A binder for this site on the Lachnospiraceae 5-formyltetrahydrofolate cyclo-ligase faces a mixed chemical problem. Flexible, positively charged side chains lie beside aromatic and aliphatic ones, so it has to cover greasy surface without stranding charged groups away from water or a partner. All structures and binding changes described here came from computation, and none was observed experimentally.

Target: MWDTQKADLRKQMRGLLKAVSAEEKTAWDREVCRRVLSRPEISGADRILGYMALSWETGTRKLLEKLLREGKRVALPRVVMDGKNSQEKGPWMVFFEIRSMDDLEEGAFHILEPGGHCPKADWRTAPVLVPGMAFTPDGRRLGKGGGYYDCFLEREPDHETLALAYGFQMVETLPGEEHDRPVDMVITPEQIFFSGRHRGK

Starting nanobody: QVQLAETGGGLVQPGGARTLSCAASESIDDFDMMGWYRQAPGKPRELVAEISFDDRTFYGDSLKGRFTISRDNAANTVNLQMNNLAPEDTALYYCNAGLMDSVSAKAYWGQGTQVTVSS

This is the structural model for those sequences.
């Protein structure tokens, strides 16, 4: 039941993402970037855990470039040991510090990830930018089904979490697991939705 | 369980054309990326073409605009039109499909279809 409902919602969101014009995307990405940079959780932080958005996601390239230009330290995720070959239990998603966008390398399907030379970032309280397919105003998130962010945030619960989305990705309800941790806020081009978990008074 | 099936391979004369099709057991709209790779004997597998669910296309560097990837939602296939084929295009052609987020991809592969361009 819930797996089917999640799949249907992901399919609906893919259709909406496909319909976004280049002009709309440019304007919406610019406004999300502005809102993120204005947050005290970001402006007051030395270290940011980000992500490099896929071409159809809310864009992050310009945001990451601006953070680096402002002298902030930025780390991006890479999957380590993409299988069950390791004898250690650990996160399959690990963050690595980049010093410029030139530290990114292309992986499978043109995913940009930090190169092998990038040092591991163990920044357990840094604000984290979070992607997703759909969100509720109270911060519940539908991802792509890999569970990497949910697992990471469960292991490291002290991050302030800022999800980035287009307005149409906001939905009233999500089929949900009781274990899923809501994000602290969802930032759209039009407004910011603060969850009950948000601590910035 | 995702299964991909390639069709359209076979023997072709130099300068000829051929269309490969990849059918998926699931809707092709359910994948973020689908595409084609090829492997000639003794050579590494190389990208031929990929297409995203939002119709962005990517091509391997050496194809010189001779190949075109497209989606056919009615047939539920991703197709590769190959024109002006030459003996160096002889290879086993694999369809692939990806489910991806910003940090990882899960790839599915077909068994491949042989294209042989006579010398």
């Amino acid at each position: 039941m819930w797996d089917t409902q999640k799949a249907d919602l992901r399919k609906q969101m893919r259709g909406l993402l496909k319909a976004v014009s280049a002009e709309e995307k440019t304007a919406w990405d610019r406004e999300v970037c502005r809102r993120v940079l204005s947050r005290p959780e970001i402006s007051g932080a030395d270290r940011i855990l980000g992500y490099m958005a896929l071409s159809w996601e809310t864009g992050t390239r310009k945001l990451l470039e601006k953070l680096l230009r402002e002298g902030k330290r930025v780390a991006l995720p890479r999957v380590v040991m993409d299988g069950k070959n390791s004898q250690e239990k650990g996160p399959w998603m690990v963050f690595f510090e980049i010093r410029s966008m030139d530290d990114l390398e292309e992986g499978a399907f043109h995913i940009l990830e930090p190169g092998g030379h990038c040092p591991k970032a163990d920044w357990r309280t840094a604000p984290v930018l979070v992607p997703g397919m759909a969100f509720t105003p109270d911060g519940r998130r539908l991802g792509k089904g890999g569970g990497y962010y949910d697992c990471f945030l469960e292991r490291e619960p002290d991050h302030e979490t800022l999800a980035l989305a287009y307005g149409f990705q906001m939905v009233e309800t999500l089929p949900g697991e009781e274990h899923d941790r809501p994000v602290d806020m969802v930032i759209t081009p039009e407004q910011i939705f603060f969850s009950g978990r948000h601590r910035g008074k | 369980q995702v299964q991909l099936a390639e069709t359209g391979g076979g023997l072709v004369q130099p300068g000829g054309a051929r269309t490969l099709s990849c059918a998926a057991s699931e809707s092709i709209d359910d994948f973020d990326m689908m595409g084609w790779y090829r492997q000639a004997p003794g050579k590494p597998r190389e990208l031929v073409a990929e297409i995203s669910f939002d119709d962005r296309t990517f091509y391997g560097d050496s194809l010189k605009g001779r190949f075109t990837i497209s989606r056919d939602n009615a047939a539920n296939t991703v197709n590769l039109q190959m024109n002006n084929l030459a003996p160096e295009d002889t290879a086993l052609y694999y369809c692939n499909a990806g489910l991806m987020d910003s940090v990882s991809a899960k790839a599915y592969w077909g068994q491949g279809t042989q294209v042989t361009v006579s010398s």

Numbering runs sequentially along each chain, without an antibody scheme. Every change is in the binder, and each trial was compared with the parent sequence, meaning the best design up to that point.

## Trial 1

D32N/F53W/G98K was predicted to be severely damaging. In the parent sequence, binder D32 formed salt bridges with target R14 and K144, while binder F53 rested against target R14, L17 and W56. The variant had no reliable modelled pose. Losing an acid and adding a lysine beside a basic patch could have hurt, as could the larger ring.

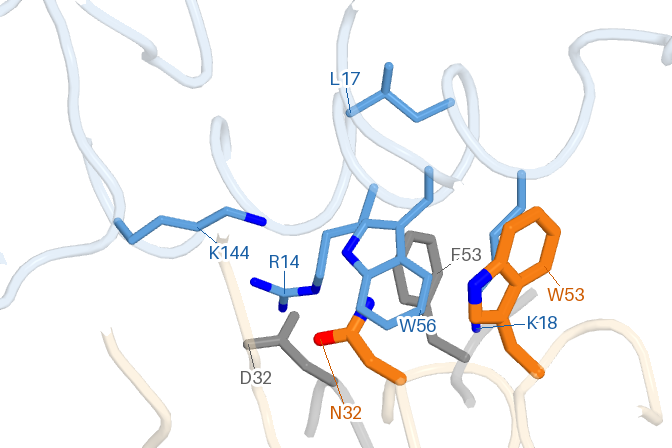
F53W and D32N near target R14, L17, W56 and K144, with old side chains gray, new ones orange and target residues blue. Dashes in these pictures mark polar contacts in a single prediction; only those that persist from model to model count as bonds in the text.

## Trial 2

D32Y/F58Y/S102G was expected to reduce affinity sharply. Tyrosine could not replace the charge pairing of binder D32. The other changes altered the ring lying on target H110 and removed a serine near target L54 and E57. With no trustworthy pose, their effects could not be separated.

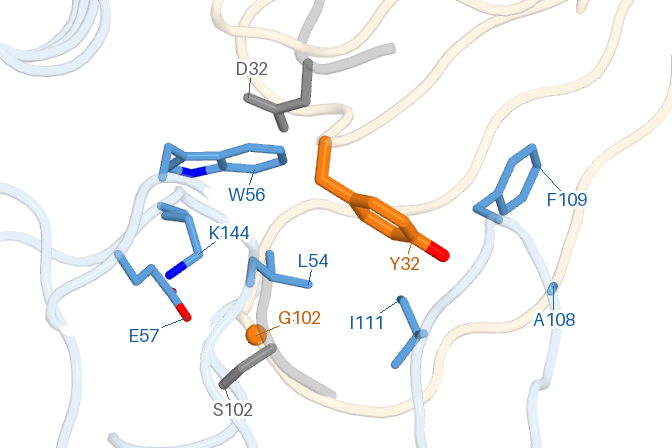
D32Y and S102G with target L54, W56, E57, F109 and K144.

## Trial 3

A large loss of affinity was predicted for M33Y/D54G/F58W. Binder M33, D54 and F58 had touched target F109, K18 and H110, respectively. Bulkier rings may have crowded the interface, but the complex was too uncertain to tell.

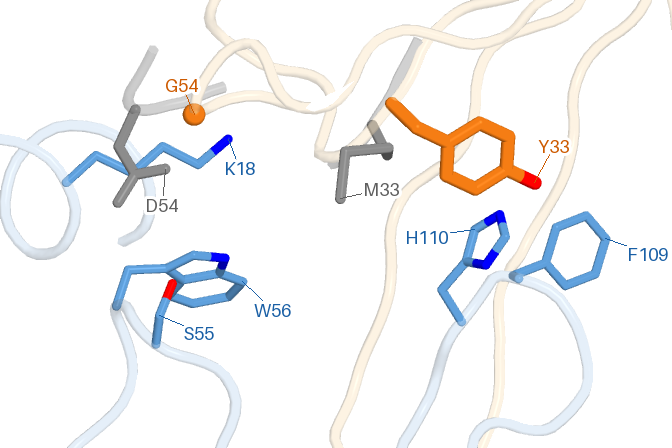
M33Y and D54G beside target K18, W56, F109 and H110.

## Trial 4

D54N/F58N/M100L was predicted to be tolerated, with no real gain, so the parent sequence stayed. Binder N54 still met target K18, whereas N58 only grazed target H110. Binder L100 preserved methionine's contacts with target L54, W56, F109 and I111 and its backbone hydrogen bond to K144, suggesting that either hydrophobic side chain suited this patch.

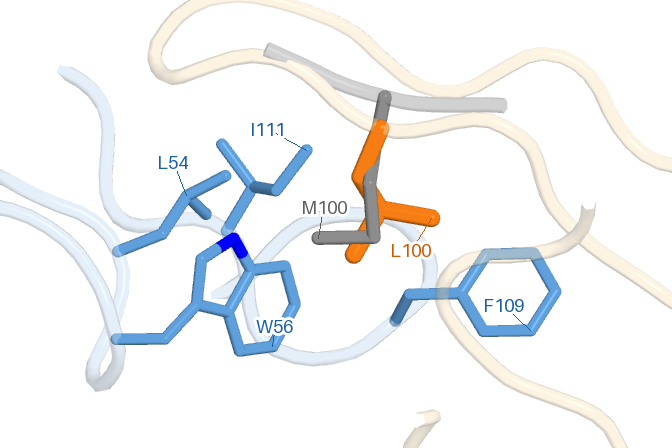
M100L among target L54, W56, F109 and I111.

## Trial 5

F31Q/D55Q/F58R came out as highly damaging in the prediction. It removed the salt bridge from binder D55 to target K18 and introduced a positive charge where F58 had met target H110. Binder F31 had bonded to target R14 through its backbone. No dependable pose emerged to show which change mattered.

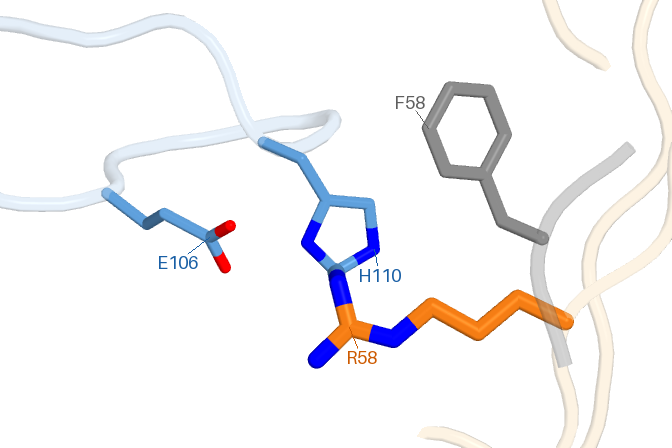
F58R near target E106 and H110.

## Trial 6

S27M/S52T/S104D was expected to reduce affinity. Binder M27 lost serine's faint contact with target K11, while T52 leaned more fully on target W56. Binder D104 kept the contact with target Y148, added a hydrogen bond to it and reached target V79. Placing a charge in such nonpolar surroundings may have cost more than the bond returned.

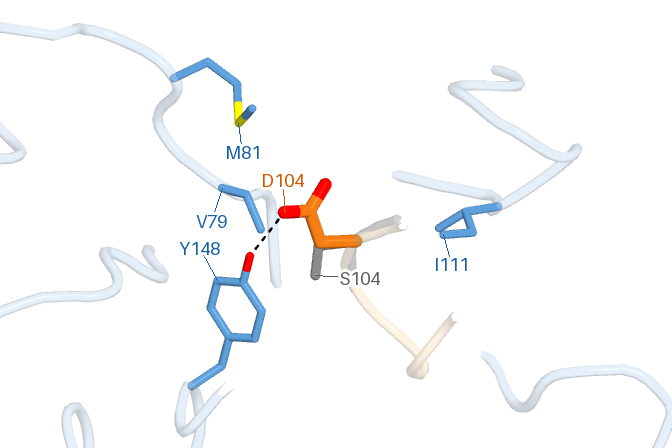
S104D with target V79, M81, I111 and Y148.

## Trial 7

For D54Y/D55E/S102K, the predicted effect was very damaging. Binder K102 reached target Y51, M52, P131 and Y149 and formed a salt bridge with E57, where serine had made only glancing contacts. However, binder E55 lost the bridge to target K18, and Y54 met target L17 and W56 while binder F53 lost both. The new contacts may have come at the expense of a better fit.

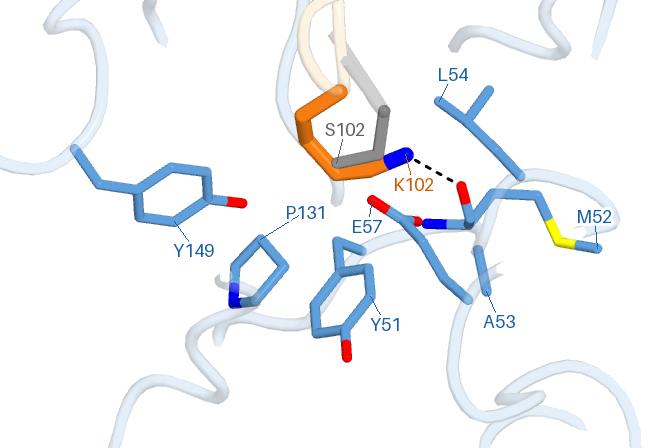
S102K among target Y51, M52, E57, P131 and Y149.

## Trial 8

S52K/F53I/S104K was expected to reduce affinity greatly. Binder I53 lacked phenylalanine's contact with target L17. Binder K52 hydrogen-bonded to the backbone of target F109, but binder E50 lost its hold on target F109 and H110. With K104 still against target Y148, the extra lysines plausibly added charge that this surface could not accommodate.

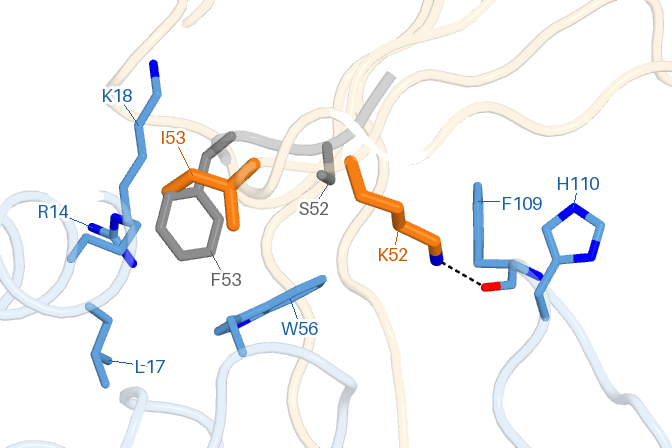
F53I and S52K with target R14, L17, W56, F109 and H110.

## Trial 9

F31Y/E50L/S104A was predicted to leave affinity about unchanged and was not kept. Binder Y31 lost the backbone hydrogen bond to target R14, and L50 stayed on target F109 but gave up the bond to H110. Binder A104 still touched target Y148. A new salt bridge from binder D30 to target K11 may have offset the losses.

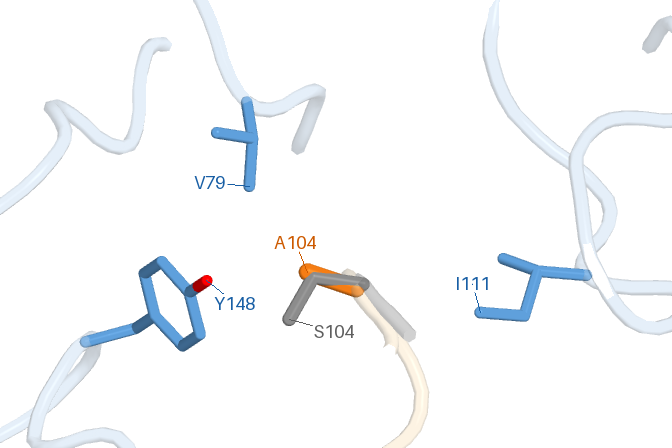
S104A beside target V79, I111 and Y148.

## Trial 10

F31Y/G98A/D101S was predicted to be advantageous and became the parent sequence. The added methyl group of binder A98 settled against target F109, which glycine had scarcely reached, although binder M33 lost that contact. Binder S101 stayed against target K144, where aspartate had formed no salt bridge, and Y31 only brushed target R14. Better packing and shedding an unpaired charge are plausible explanations, though neither was isolated.

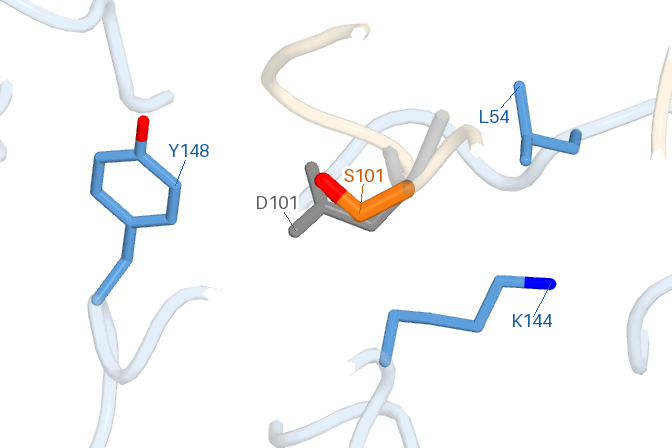
D101S near target L54, K144 and Y148.

## Trial 11

F53A/N96Q/A105V was expected to reduce affinity drastically. Alanine removed the ring that had spanned target R14, L17, K18 and W56, while the other changes enlarged binder residues touching target F109. A cavity at one spot and crowding at another could explain this, but the pose was unreliable.

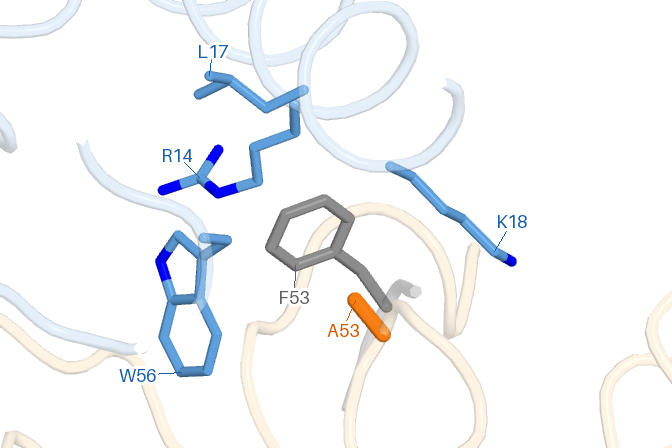
F53A with target R14, L17, K18 and W56.

## Trial 12

Predicted affinity fell steeply with D30T/L99F/S102G. Binder T30 retained the backbone hydrogen bond to target R14, and F99, like leucine, hardly reached that arginine. Binder G102 lost serine's light contacts with target Y51, M52, E57 and P131, while binder S101 left target K144 and D54 left target K18. Glycine may have loosened CDR3, although these modest shifts do not fully explain the result.

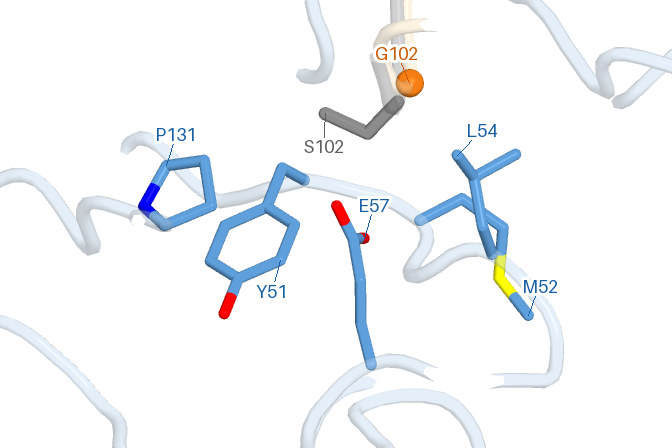
S102G near target Y51, M52, L54, E57 and P131.

## Trial 13

D30N/L99I/S104A was expected to enhance affinity, and it was carried forward as the parent sequence. Binder I99 lay against target K144, whereas leucine had only skimmed target R14. Binder N30 kept the backbone bond to R14, and A104 remained on target Y148. Isoleucine may have fitted the lysine's hydrocarbon stem, but the gain belongs to the combination.

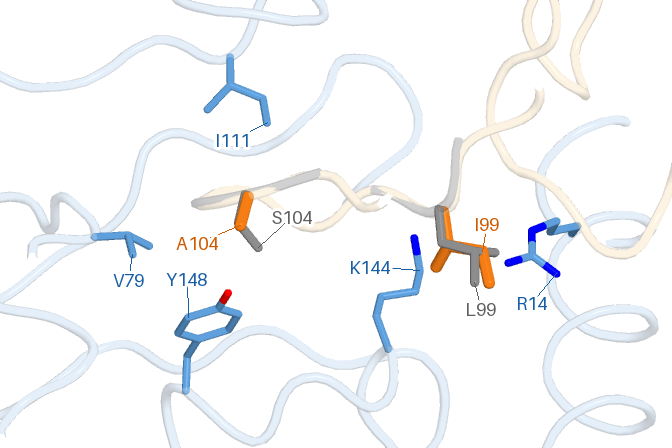
S104A and L99I with target R14, V79, K144 and Y148.

## Trial 14

F53M/N96W/S102K was predicted to be strongly damaging. Binder M53 kept target R14 and W56 but lost L17 and K18. Binder W96 pressed on target F109 as binder A98 lost it. Binder K102 again paired with target E57, but also sat near the positive charge of target K144, so repulsion may have compounded the poorer packing.

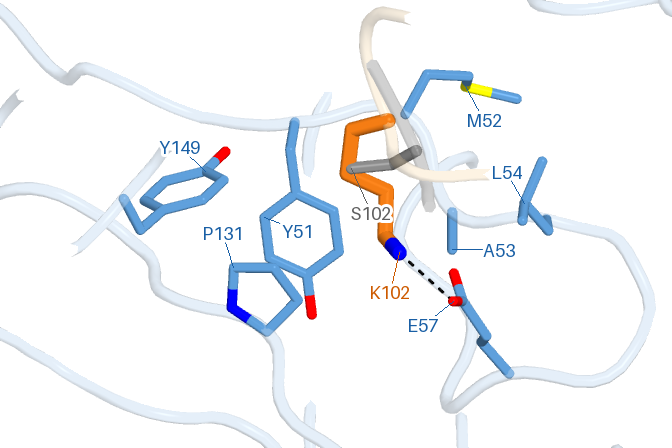
S102K with target Y51, A53, E57 and P131.

## Trial 15

Y31F/D54T/M100L was tolerated in the prediction, without displacing the parent sequence. Either ring at binder position 31 made only marginal contact with target R14, and T54 loosened the contacts with target K18 and W56. Binder L100 lost target L54 but kept W56, F109 and the backbone bond to K144, which may have been enough.

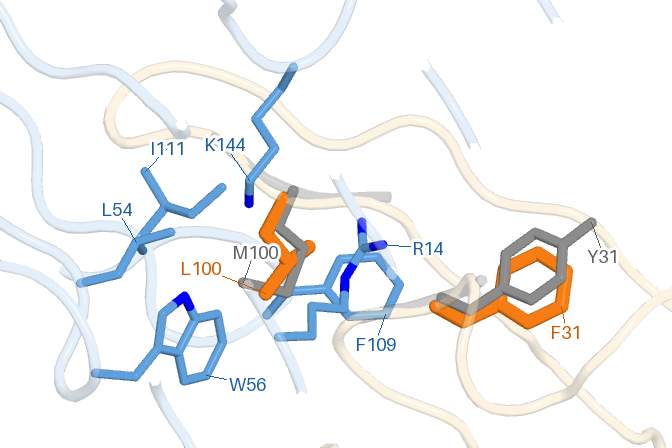
M100L and Y31F with target R14, L54, W56, F109 and K144.

## Trial 16

I99V/S101G/A104S was expected to reduce affinity and was dropped. Binder V99 still touched target K144, but G101 nearly lost it. Binder S104 gained a hydrogen bond to target Y148, and S102 gained one to target E57. These evidently did not compensate, perhaps because the smaller residues left CDR3 more flexible and less snug.

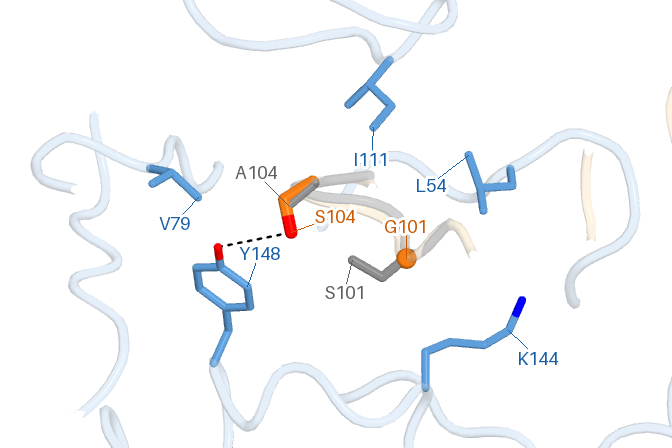
A104S and S101G with target L54, V79, K144 and Y148.

## What the target wants

The best design came from trial 13 and carried D30N/F31Y/G98A/L99I/D101S/S104A. It had a confidently modelled interface and was predicted to bind far better than the starting nanobody.

Final sequence: QVQLAETGGGLVQPGGARTLSCAASESIDNYDMMGWYRQAPGKPRELVAEISFDDRTFYGDSLKGRFTISRDNAANTVNLQMNNLAPEDTALYYCNAAIMSSVAAKAYWGQGTQVTVSS

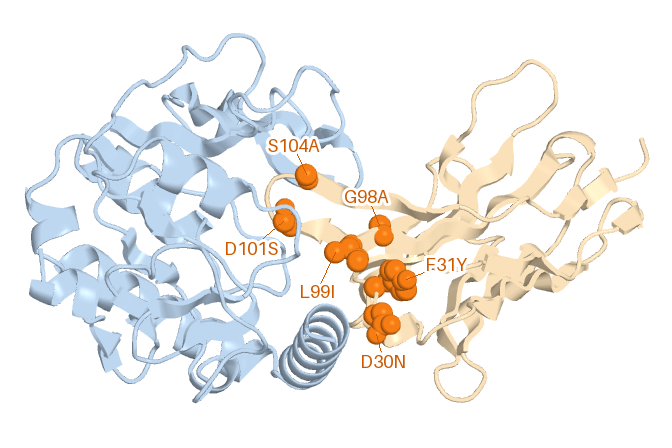
The whole final complex, with the target pale blue, the binder pale orange and side chains differing from the start as orange spheres.

Because changes always came in groups, these preferences are inferences. The predictions favored keeping binder D32 between target R14 and K144, D55 against target K18, and F53 across target R14, L17, K18 and W56. Every trial that replaced one of these fared much worse, even with a similar residue.

In CDR3, they favored compact, uncharged side chains: binder A98, A105 and A107 on target F109, I99 and S101 on target K144, and A104 on target Y148. Binder V103, never varied, covered target P77, V79, M93 and Y148. Position 100 accepted methionine or leucine against target W56 and F109, while position 102 did best as serine.

There was more latitude at binder position 31, which took phenylalanine or tyrosine, and at 54, which took aspartate, asparagine or threonine. The predictions argued against combinations containing glycine at 101 or 102, lysine at 102, either charge at 104, or extra bulk near target F109. An added hydrogen bond or salt bridge was no guarantee of better predicted binding.